# Antibody substitutions against a glyoxalase-like domain-containing protein

Target, a glyoxalase-like domain-containing protein: MASKFTELAIDCADPVGLARFWCAVLGYEVQDEEHGLVTIGSPEVPEGRNRPGPVPPTLTFARVPEGKTVKNRLHIDVNPTDRDRDEEVRRLLDLGARHADVGQTGEESWVTLADPEGNEFCVLGTRCP

Starting Fv, with heavy (HC) and light (LC) chains each numbered sequentially: VH: QVQLQESGPGLVKPSETLSLTCTVSGFSVTSYQLHWVRQAPGKGLEWLGVILEFGFTNYNTPFTSRLTISVDTSKNQFSLKLSSVTAADTAVYYCARLSDESYDHWGQGTLVTVSS VL: EIVLTQSPDFQSVTPKEKVTITCRASQSVLDSLHWYQQKPDQSPKLLIKHAKTLESGIPSRFSGSGSGTDFTLTINSLEAEDAATYYCQQTFNSQFTFGQGTKLEIK

Co-folded model of the target and the binder:
Amino acid sequence: MASKFTELAIDCADPVGLARFWCAVLGYEVQDEEHGLVTIGSPEVPEGRNRPGPVPPTLTFARVPEGKTVKNRLHIDVNPTDRDRDEEVRRLLDLGARHADVGQTGEESWVTLADPEGNEFCVLGTRCP
Amino acid sequence: QVQLQESGPGLVKPSETLSLTCTVSGFSVTSYQLHWVRQAPGKGLEWLGVILEFGFTNYNTPFTSRLTISVDTSKNQFSLKLSSVTAADTAVYYCARLSDESYDHWGQGTLVTVSS
Amino acid sequence: EIVLTQSPDFQSVTPKEKVTITCRASQSVLDSLHWYQQKPDQSPKLLIKHAKTLESGIPSRFSGSGSGTDFTLTINSLEAEDAATYYCQQTFNSQFTFGQGTKLEIK
């Protein structure tokens, strides 16, 4: 038996603002706000993590005093669901993402962005409905 | 129809704070990135900063110590404050809405003169 | 910091001529480059977005080309109403930058 991947924790300066950004990216909704934490999850899994089998993981945003000074060593990868990669990148830029240069050449099939707090993430080339 | 309109004092004294409001209609201030751009007389366009849909702000680097952009959702407005102004801050100030990475709508602009 | 350099700064032009304005970025901006027209005493108006895409309502005599660092705005068969200042803008990074402008005047 293996562990179940149910949640990713994200340290940040503004949990409410960053949670709202990631809700717009993922189509997630706020599920809990308590003690300076904001948790977002898929509206399609109302049972939450308690149902048998794999679930879409939640994201939990936690306020921390320190800022980001170097690139993250872990990052979220997303795929478009309803449009091609470049159209999805444009949507995310309009939401407040920005291009990030982490040493990529530009020949890759993915695009590297940063969220409003500078956390790097990638938009992959394959559409996954 | 989408509209943006700048308002505020046309004359500000040196060392005081320049304060402008952009009133928008046809969309919510929480649904788009909202930017301030200025243009000194006879000069080019200069980006000042942005407030994002989710409240994050980003300012042009030379202005980070003097510039504040904020939103008032109840009035469907966003605002610019630029502290410690000098004659170099005399310009036409525009508000603009970002859509699809570009400014699809602009206000008409308002001239602010910094003079004794 | 991404610097956009336009060429020329100024051009005196004759109606019906083809006019070319260039914009060079100090580093790649992919296709996150846009063109605006500003007539005297007016707000800027979006002409071209993403280097090549003509904005709705803009005459087809305007076109854009390029990607990465080198971009061109072309006006085929210039009209008198095209006398204006033209700006490129990049939106690639978090510091939105304008070129210094290119002023076109009719001879």

All structures and changes in binding described here were predicted, not measured.

## The heavy-chain loops and LC CDR1

Trial 1 put tyrosine in place of HC Phe54, which lay against target Arg20, Phe21, Ala24 and Leu95. The variant scored far below the starting design, which remained the reference, the best design so far. No reliable pose emerged, perhaps because this largely nonpolar patch could not accommodate a hydroxyl.

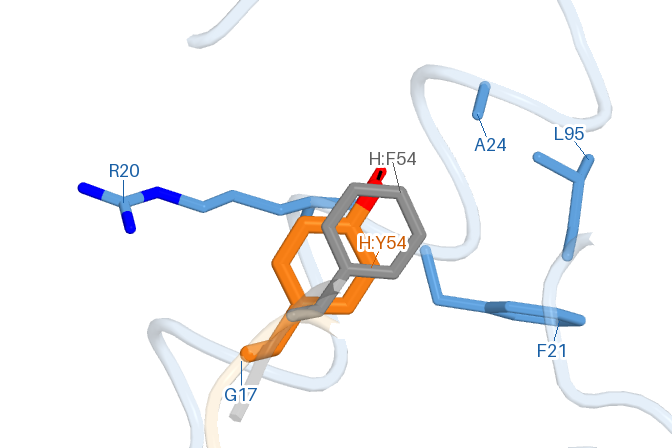
Tyrosine (new, orange) in place of HC Phe54 (old, gray), with target Arg20, Phe21, Ala24 and Leu95 (blue). These views use one predicted model apiece and draw its polar contacts as dashes; the text counts only contacts that most of the models share.

Trial 2 combined asparagine in place of HC Glu101, which touched target Leu93, with tyrosine in place of LC Ser32, which grazed target His99. Predicted affinity hardly moved, and neither was kept. The tyrosine reached both target residues and hydrogen-bonded to His99, but HC Phe54 lost target Ala24 and Leu95, and the asparagine only brushed Leu93. Gains and losses may have cancelled.

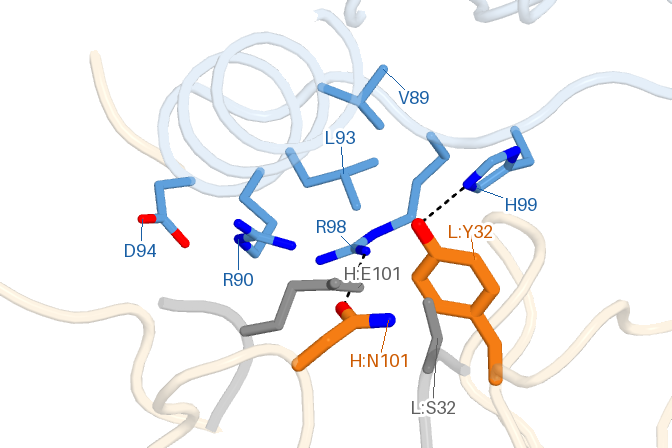
Asparagine in place of HC Glu101 and tyrosine in place of LC Ser32, with target Leu93 and His99.

Trial 3 introduced phenylalanine in place of HC Leu52, which rested on target Gly96, and serine in place of HC Asp100, whose backbone hydrogen-bonded to target Asp94. Predicted affinity fell steeply, and the pose became uncertain. The ring may have been too bulky against Gly96, though neither substitution was tested alone.

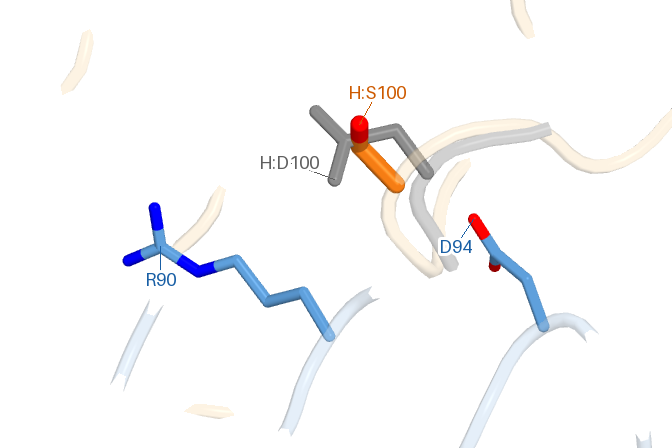
Serine in place of HC Asp100, with target Arg90 and Asp94.

In trial 4, asparagine took the place of HC Gln33, which hydrogen-bonded to the backbone of target Leu93 and Asp94, and tyrosine that of LC Leu30, which skimmed target His99. The pair scored far below the reference, with no dependable pose. Possibly the shorter amide could not reach the backbone.

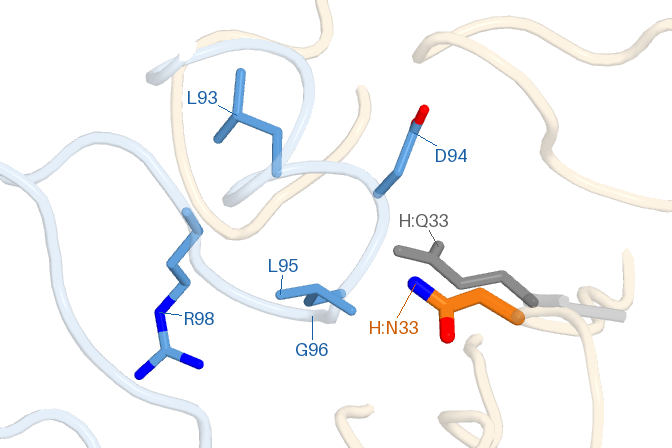
Asparagine in place of HC Gln33, with target Leu93 and Asp94.

## The CDR3 loops and their neighbours

Trial 5 put asparagine in place of HC Ser99, which scarcely met target Asp94. Predicted affinity rose, making this the reference. The asparagine made no lasting target contact, but HC Asp100 now lay against target Arg90, suggesting an indirect effect on loop shape.

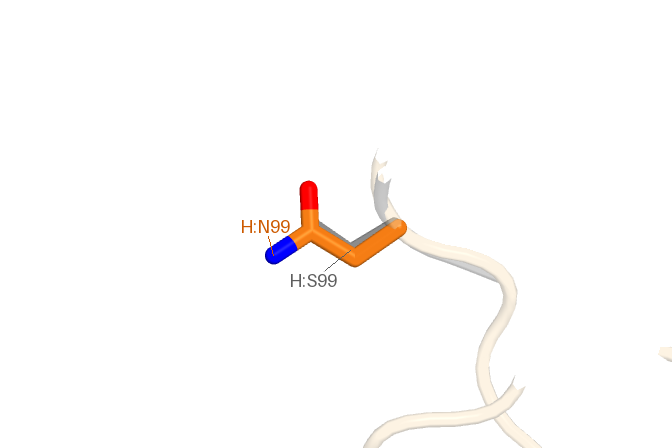
Asparagine in place of HC Ser99, with the old binder laid onto the new pose.

Trial 6 tested tryptophan in place of HC Phe54, arginine in place of LC Gln27 and tyrosine in place of LC Phe92. On the target, the old residues respectively covered the Phe21 patch, grazed Asp101, and lay along His99, Ala100 and Asp101. The design scored far below the reference and could not be placed reliably. The larger indole may have overfilled the patch.

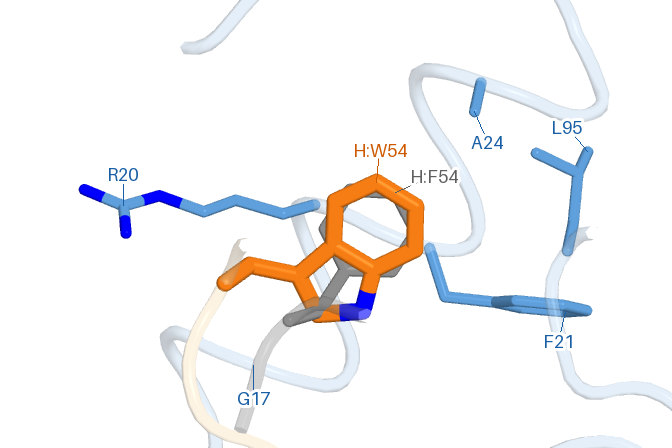
Tryptophan in place of HC Phe54, with target Gly17, Arg20, Phe21, Ala24 and Leu95.

Trial 7 paired tyrosine in place of LC Phe92, on that same His99 stretch, with asparagine in place of HC Glu101, which touched target Leu93 and hydrogen-bonded to His99. It scored above the reference, and both were carried forward. The tyrosine added a hydrogen bond to target Asp101, while the asparagine bonded to target Arg98 and, through its backbone, Asp94. Either residue's new polar contacts could have helped.

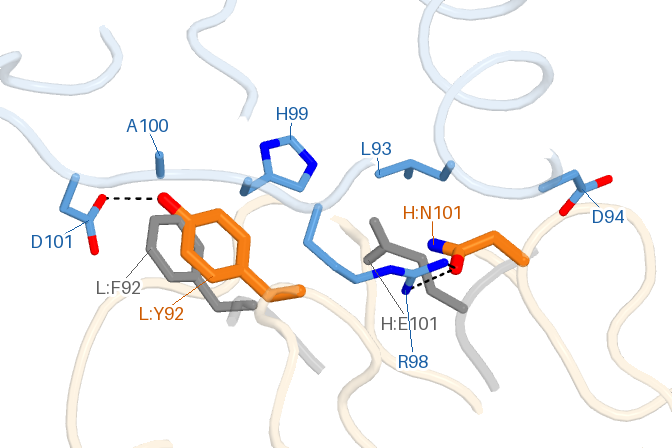
Tyrosine in place of LC Phe92 and asparagine in place of HC Glu101, with target Asp94, Arg98, His99 and Asp101.

Trial 8 placed glutamate in place of HC Gln33, the partner of the target's Leu93 and Asp94 backbone. Predicted affinity fell sharply, and no trustworthy pose remained. Glutamate has glutamine's length but lacks its hydrogen-bond donor, which the backbone carbonyls probably required.

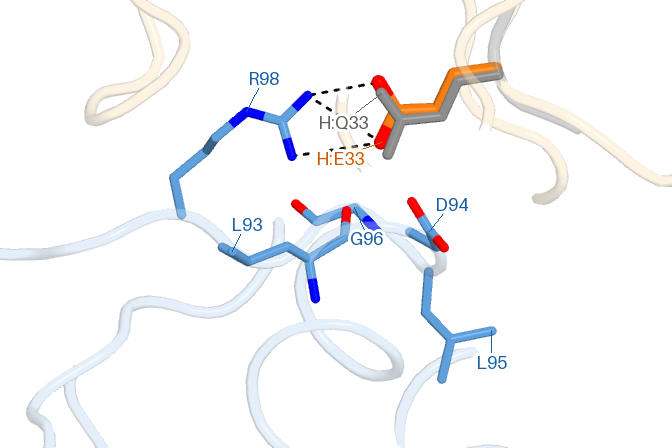
Glutamate in place of HC Gln33, with target Leu93 and Asp94.

## HC CDR2 and the light-chain contacts

Trial 9 used histidine in place of HC Glu53, which leaned on target Leu95, and glutamine in place of LC Tyr92, which engaged target His99 and Asp101. The result scored far below the reference. Histidine gained a bond to the target's Asp94 backbone, while glutamine kept His99 but lost Asp101. Removing the aromatic ring may have been costly, though the histidine could also have been responsible.

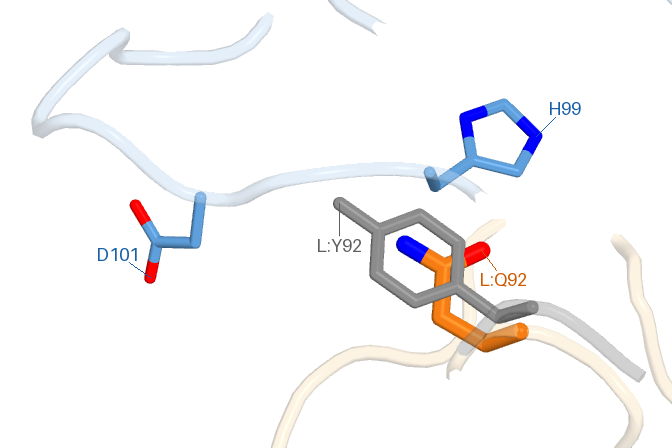
Glutamine in place of LC Tyr92, with target His99 and Asp101.

Trial 10 brought serine in place of HC Leu34, which had no stable target contact, and tyrosine in place of LC Ser32, at the edge of target His99. Predicted affinity rose, and both entered the reference. The tyrosine covered target Leu93 and His99, and HC Asn101 gained a bond to target Asp94 while losing that to Arg98. Added packing was a plausible cause, but this tyrosine had brought no net gain in trial 2, and the serine, still out of contact, may have acted indirectly.

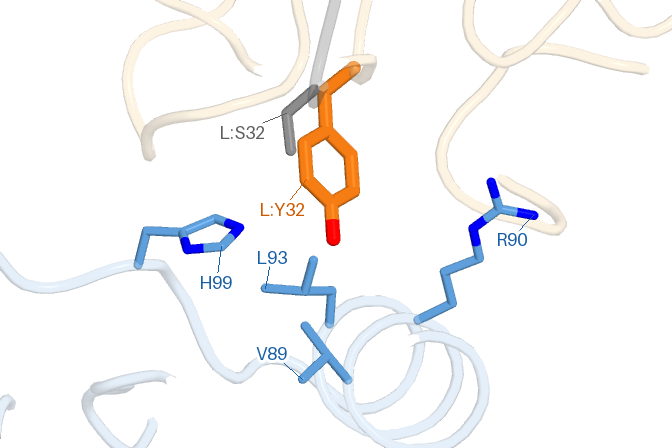
Tyrosine in place of LC Ser32, with target Leu93 and His99.

Trial 11 tried glutamine in place of HC Glu53, beside target Leu95, and serine in place of HC Asp100, bonded to target Asp94. It scored about level with the reference and was set aside. Both contacts survived, and glutamine added a bond to the Asp94 backbone. Serine was probably tolerated because that position bonded through its main chain, which cast suspicion on the phenylalanine in trial 3.

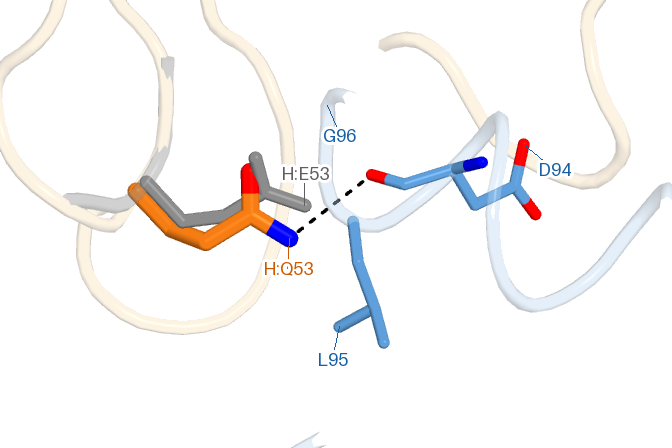
Glutamine in place of HC Glu53, with target Asp94, Leu95 and Gly96.

Trial 12 combined glutamine in place of HC Leu52, which touched target Gly96 and Pro116, proline in place of HC Glu53, on target Leu95, and serine in place of LC Thr91, which lacked a steady contact. The design scored above the reference and replaced it. Glutamine kept only Gly96, proline kept Leu95, and HC Asn101 settled against target Arg90. These contacts explained little, although proline may have stiffened the loop favorably.

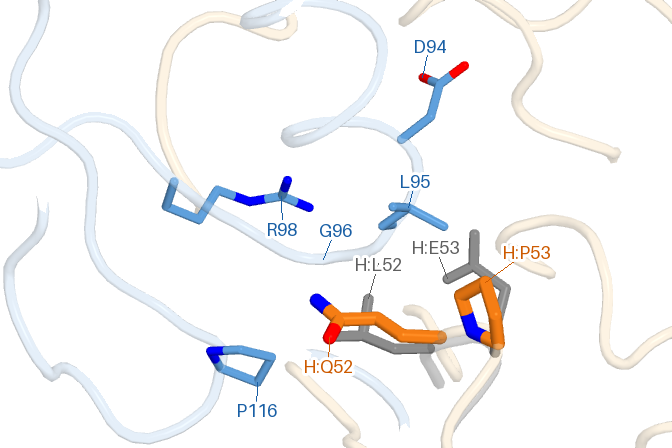
Glutamine in place of HC Leu52 and proline in place of HC Glu53, with target Leu95, Gly96 and Pro116.

## Around target Arg90, Asp94 and Arg98

Trial 13 put valine in place of HC Pro53, on target Leu95, isoleucine in place of HC Phe54, on the target's Phe21 patch, and tyrosine in place of HC Asn101, bonded to target Arg90 and Asp94. Predicted affinity fell heavily, leaving no credible pose. Loss of the flat phenyl ring was one of several possible causes.

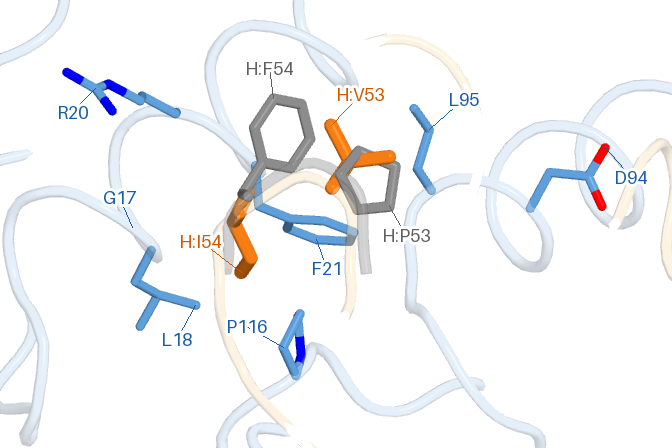
Isoleucine in place of HC Phe54 and valine in place of HC Pro53, laid onto the earlier design's pose, with target Phe21 and Leu95.

Trial 14 introduced serine in place of HC Gln52, glutamine in place of HC Pro53 and glutamate in place of HC Asn101. Their target partners had been Gly96, Leu95, and Arg90 with Asp94, respectively. The variant scored below the reference. Serine lost Gly96, while glutamine added bonds to target Arg20 and Asp94. Glutamate formed a salt bridge with target Arg98 but left Arg90 and sat near Asp94, where repulsion may have outweighed the gain.

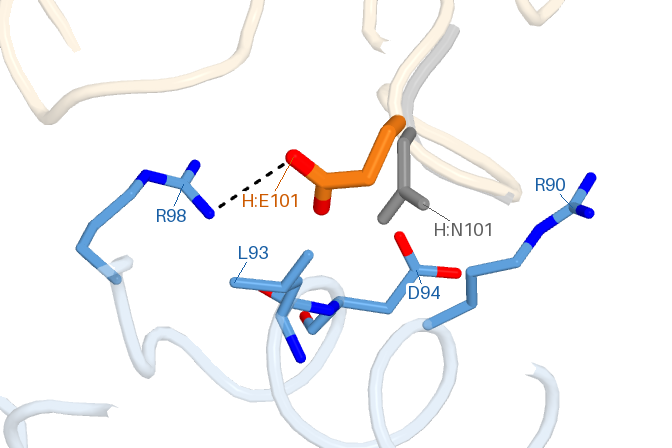
Glutamate in place of HC Asn101, with target Arg90, Asp94 and Arg98.

Trial 15 again had glutamate in place of HC Asn101, now with aspartate in place of HC Gln33; both amides had hydrogen-bonded to target Asp94. Predicted affinity fell far. Both acids formed salt bridges with target Arg98, but the amides' bonds vanished, and HC Pro53 and HC Phe54 lost target Leu95. Charge pairing apparently could not replace that fit.

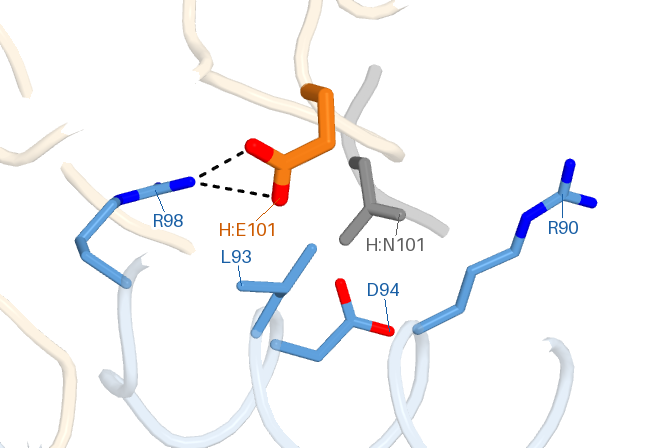
Glutamate in place of HC Asn101, with target Leu93, Asp94 and Arg98.

Trial 16 put glutamate in place of LC Ser94, which lightly touched target Arg98. Predicted affinity was essentially unchanged, and the reference stood. A salt bridge to Arg98 formed, perhaps only repaying the cost of stripping water from the charges.

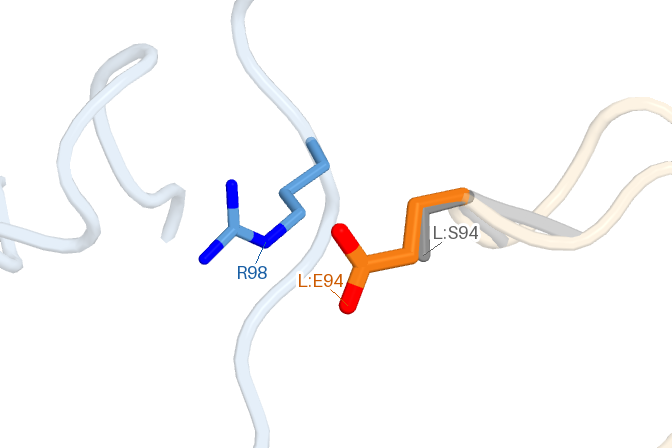
Glutamate in place of LC Ser94, with target Arg98.

## The whole interface

The best design came from trial 12 and scored far above the start. It carried HC Ser34, Gln52, Pro53, Asn99 and Asn101, with LC Tyr32, Ser91 and Tyr92.

Final sequence: VH: QVQLQESGPGLVKPSETLSLTCTVSGFSVTSYQSHWVRQAPGKGLEWLGVIQPFGFTNYNTPFTSRLTISVDTSKNQFSLKLSSVTAADTAVYYCARLNDNSYDHWGQGTLVTVSS VL: EIVLTQSPDFQSVTPKEKVTITCRASQSVLDYLHWYQQKPDQSPKLLIKHAKTLESGIPSRFSGSGSGTDFTLTINSLEAEDAATYYCQQSYNSQFTFGQGTKLEIK

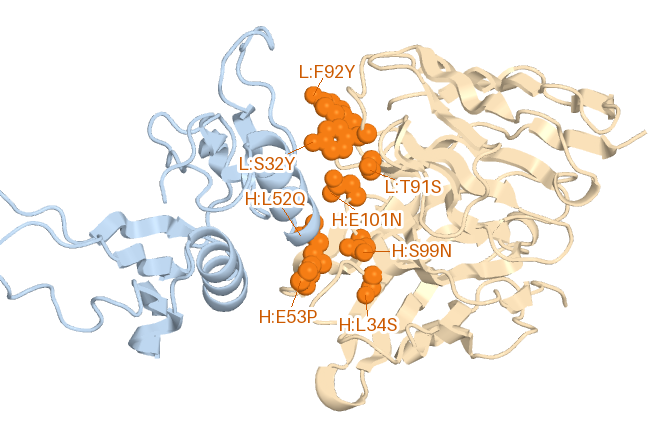
The final complex, with the target pale blue, the binder pale orange and side chains that differ from the start as orange spheres.

The predictions favored phenylalanine at HC 54 against the target's Phe21 patch, and glutamine at HC 33 to bond with its Leu93 and Asp94 backbone. Even close relatives sharply lowered predicted affinity at both positions. HC Phe56 and LC His50 also lay in the interface but were never varied.

On evidence from combined substitutions, the predictions also favored a neutral amide at HC 101 near target Asp94, tyrosines at LC 32 and LC 92 around target His99, and glutamine and proline at HC 52 and HC 53. Asparagine at HC 99 helped on its own, without steady contact. They disfavored acids at HC 33, and less certainly an acid at HC 101 or a bulky ring at HC 52. No design that added a salt bridge to target Arg98 gained predicted affinity.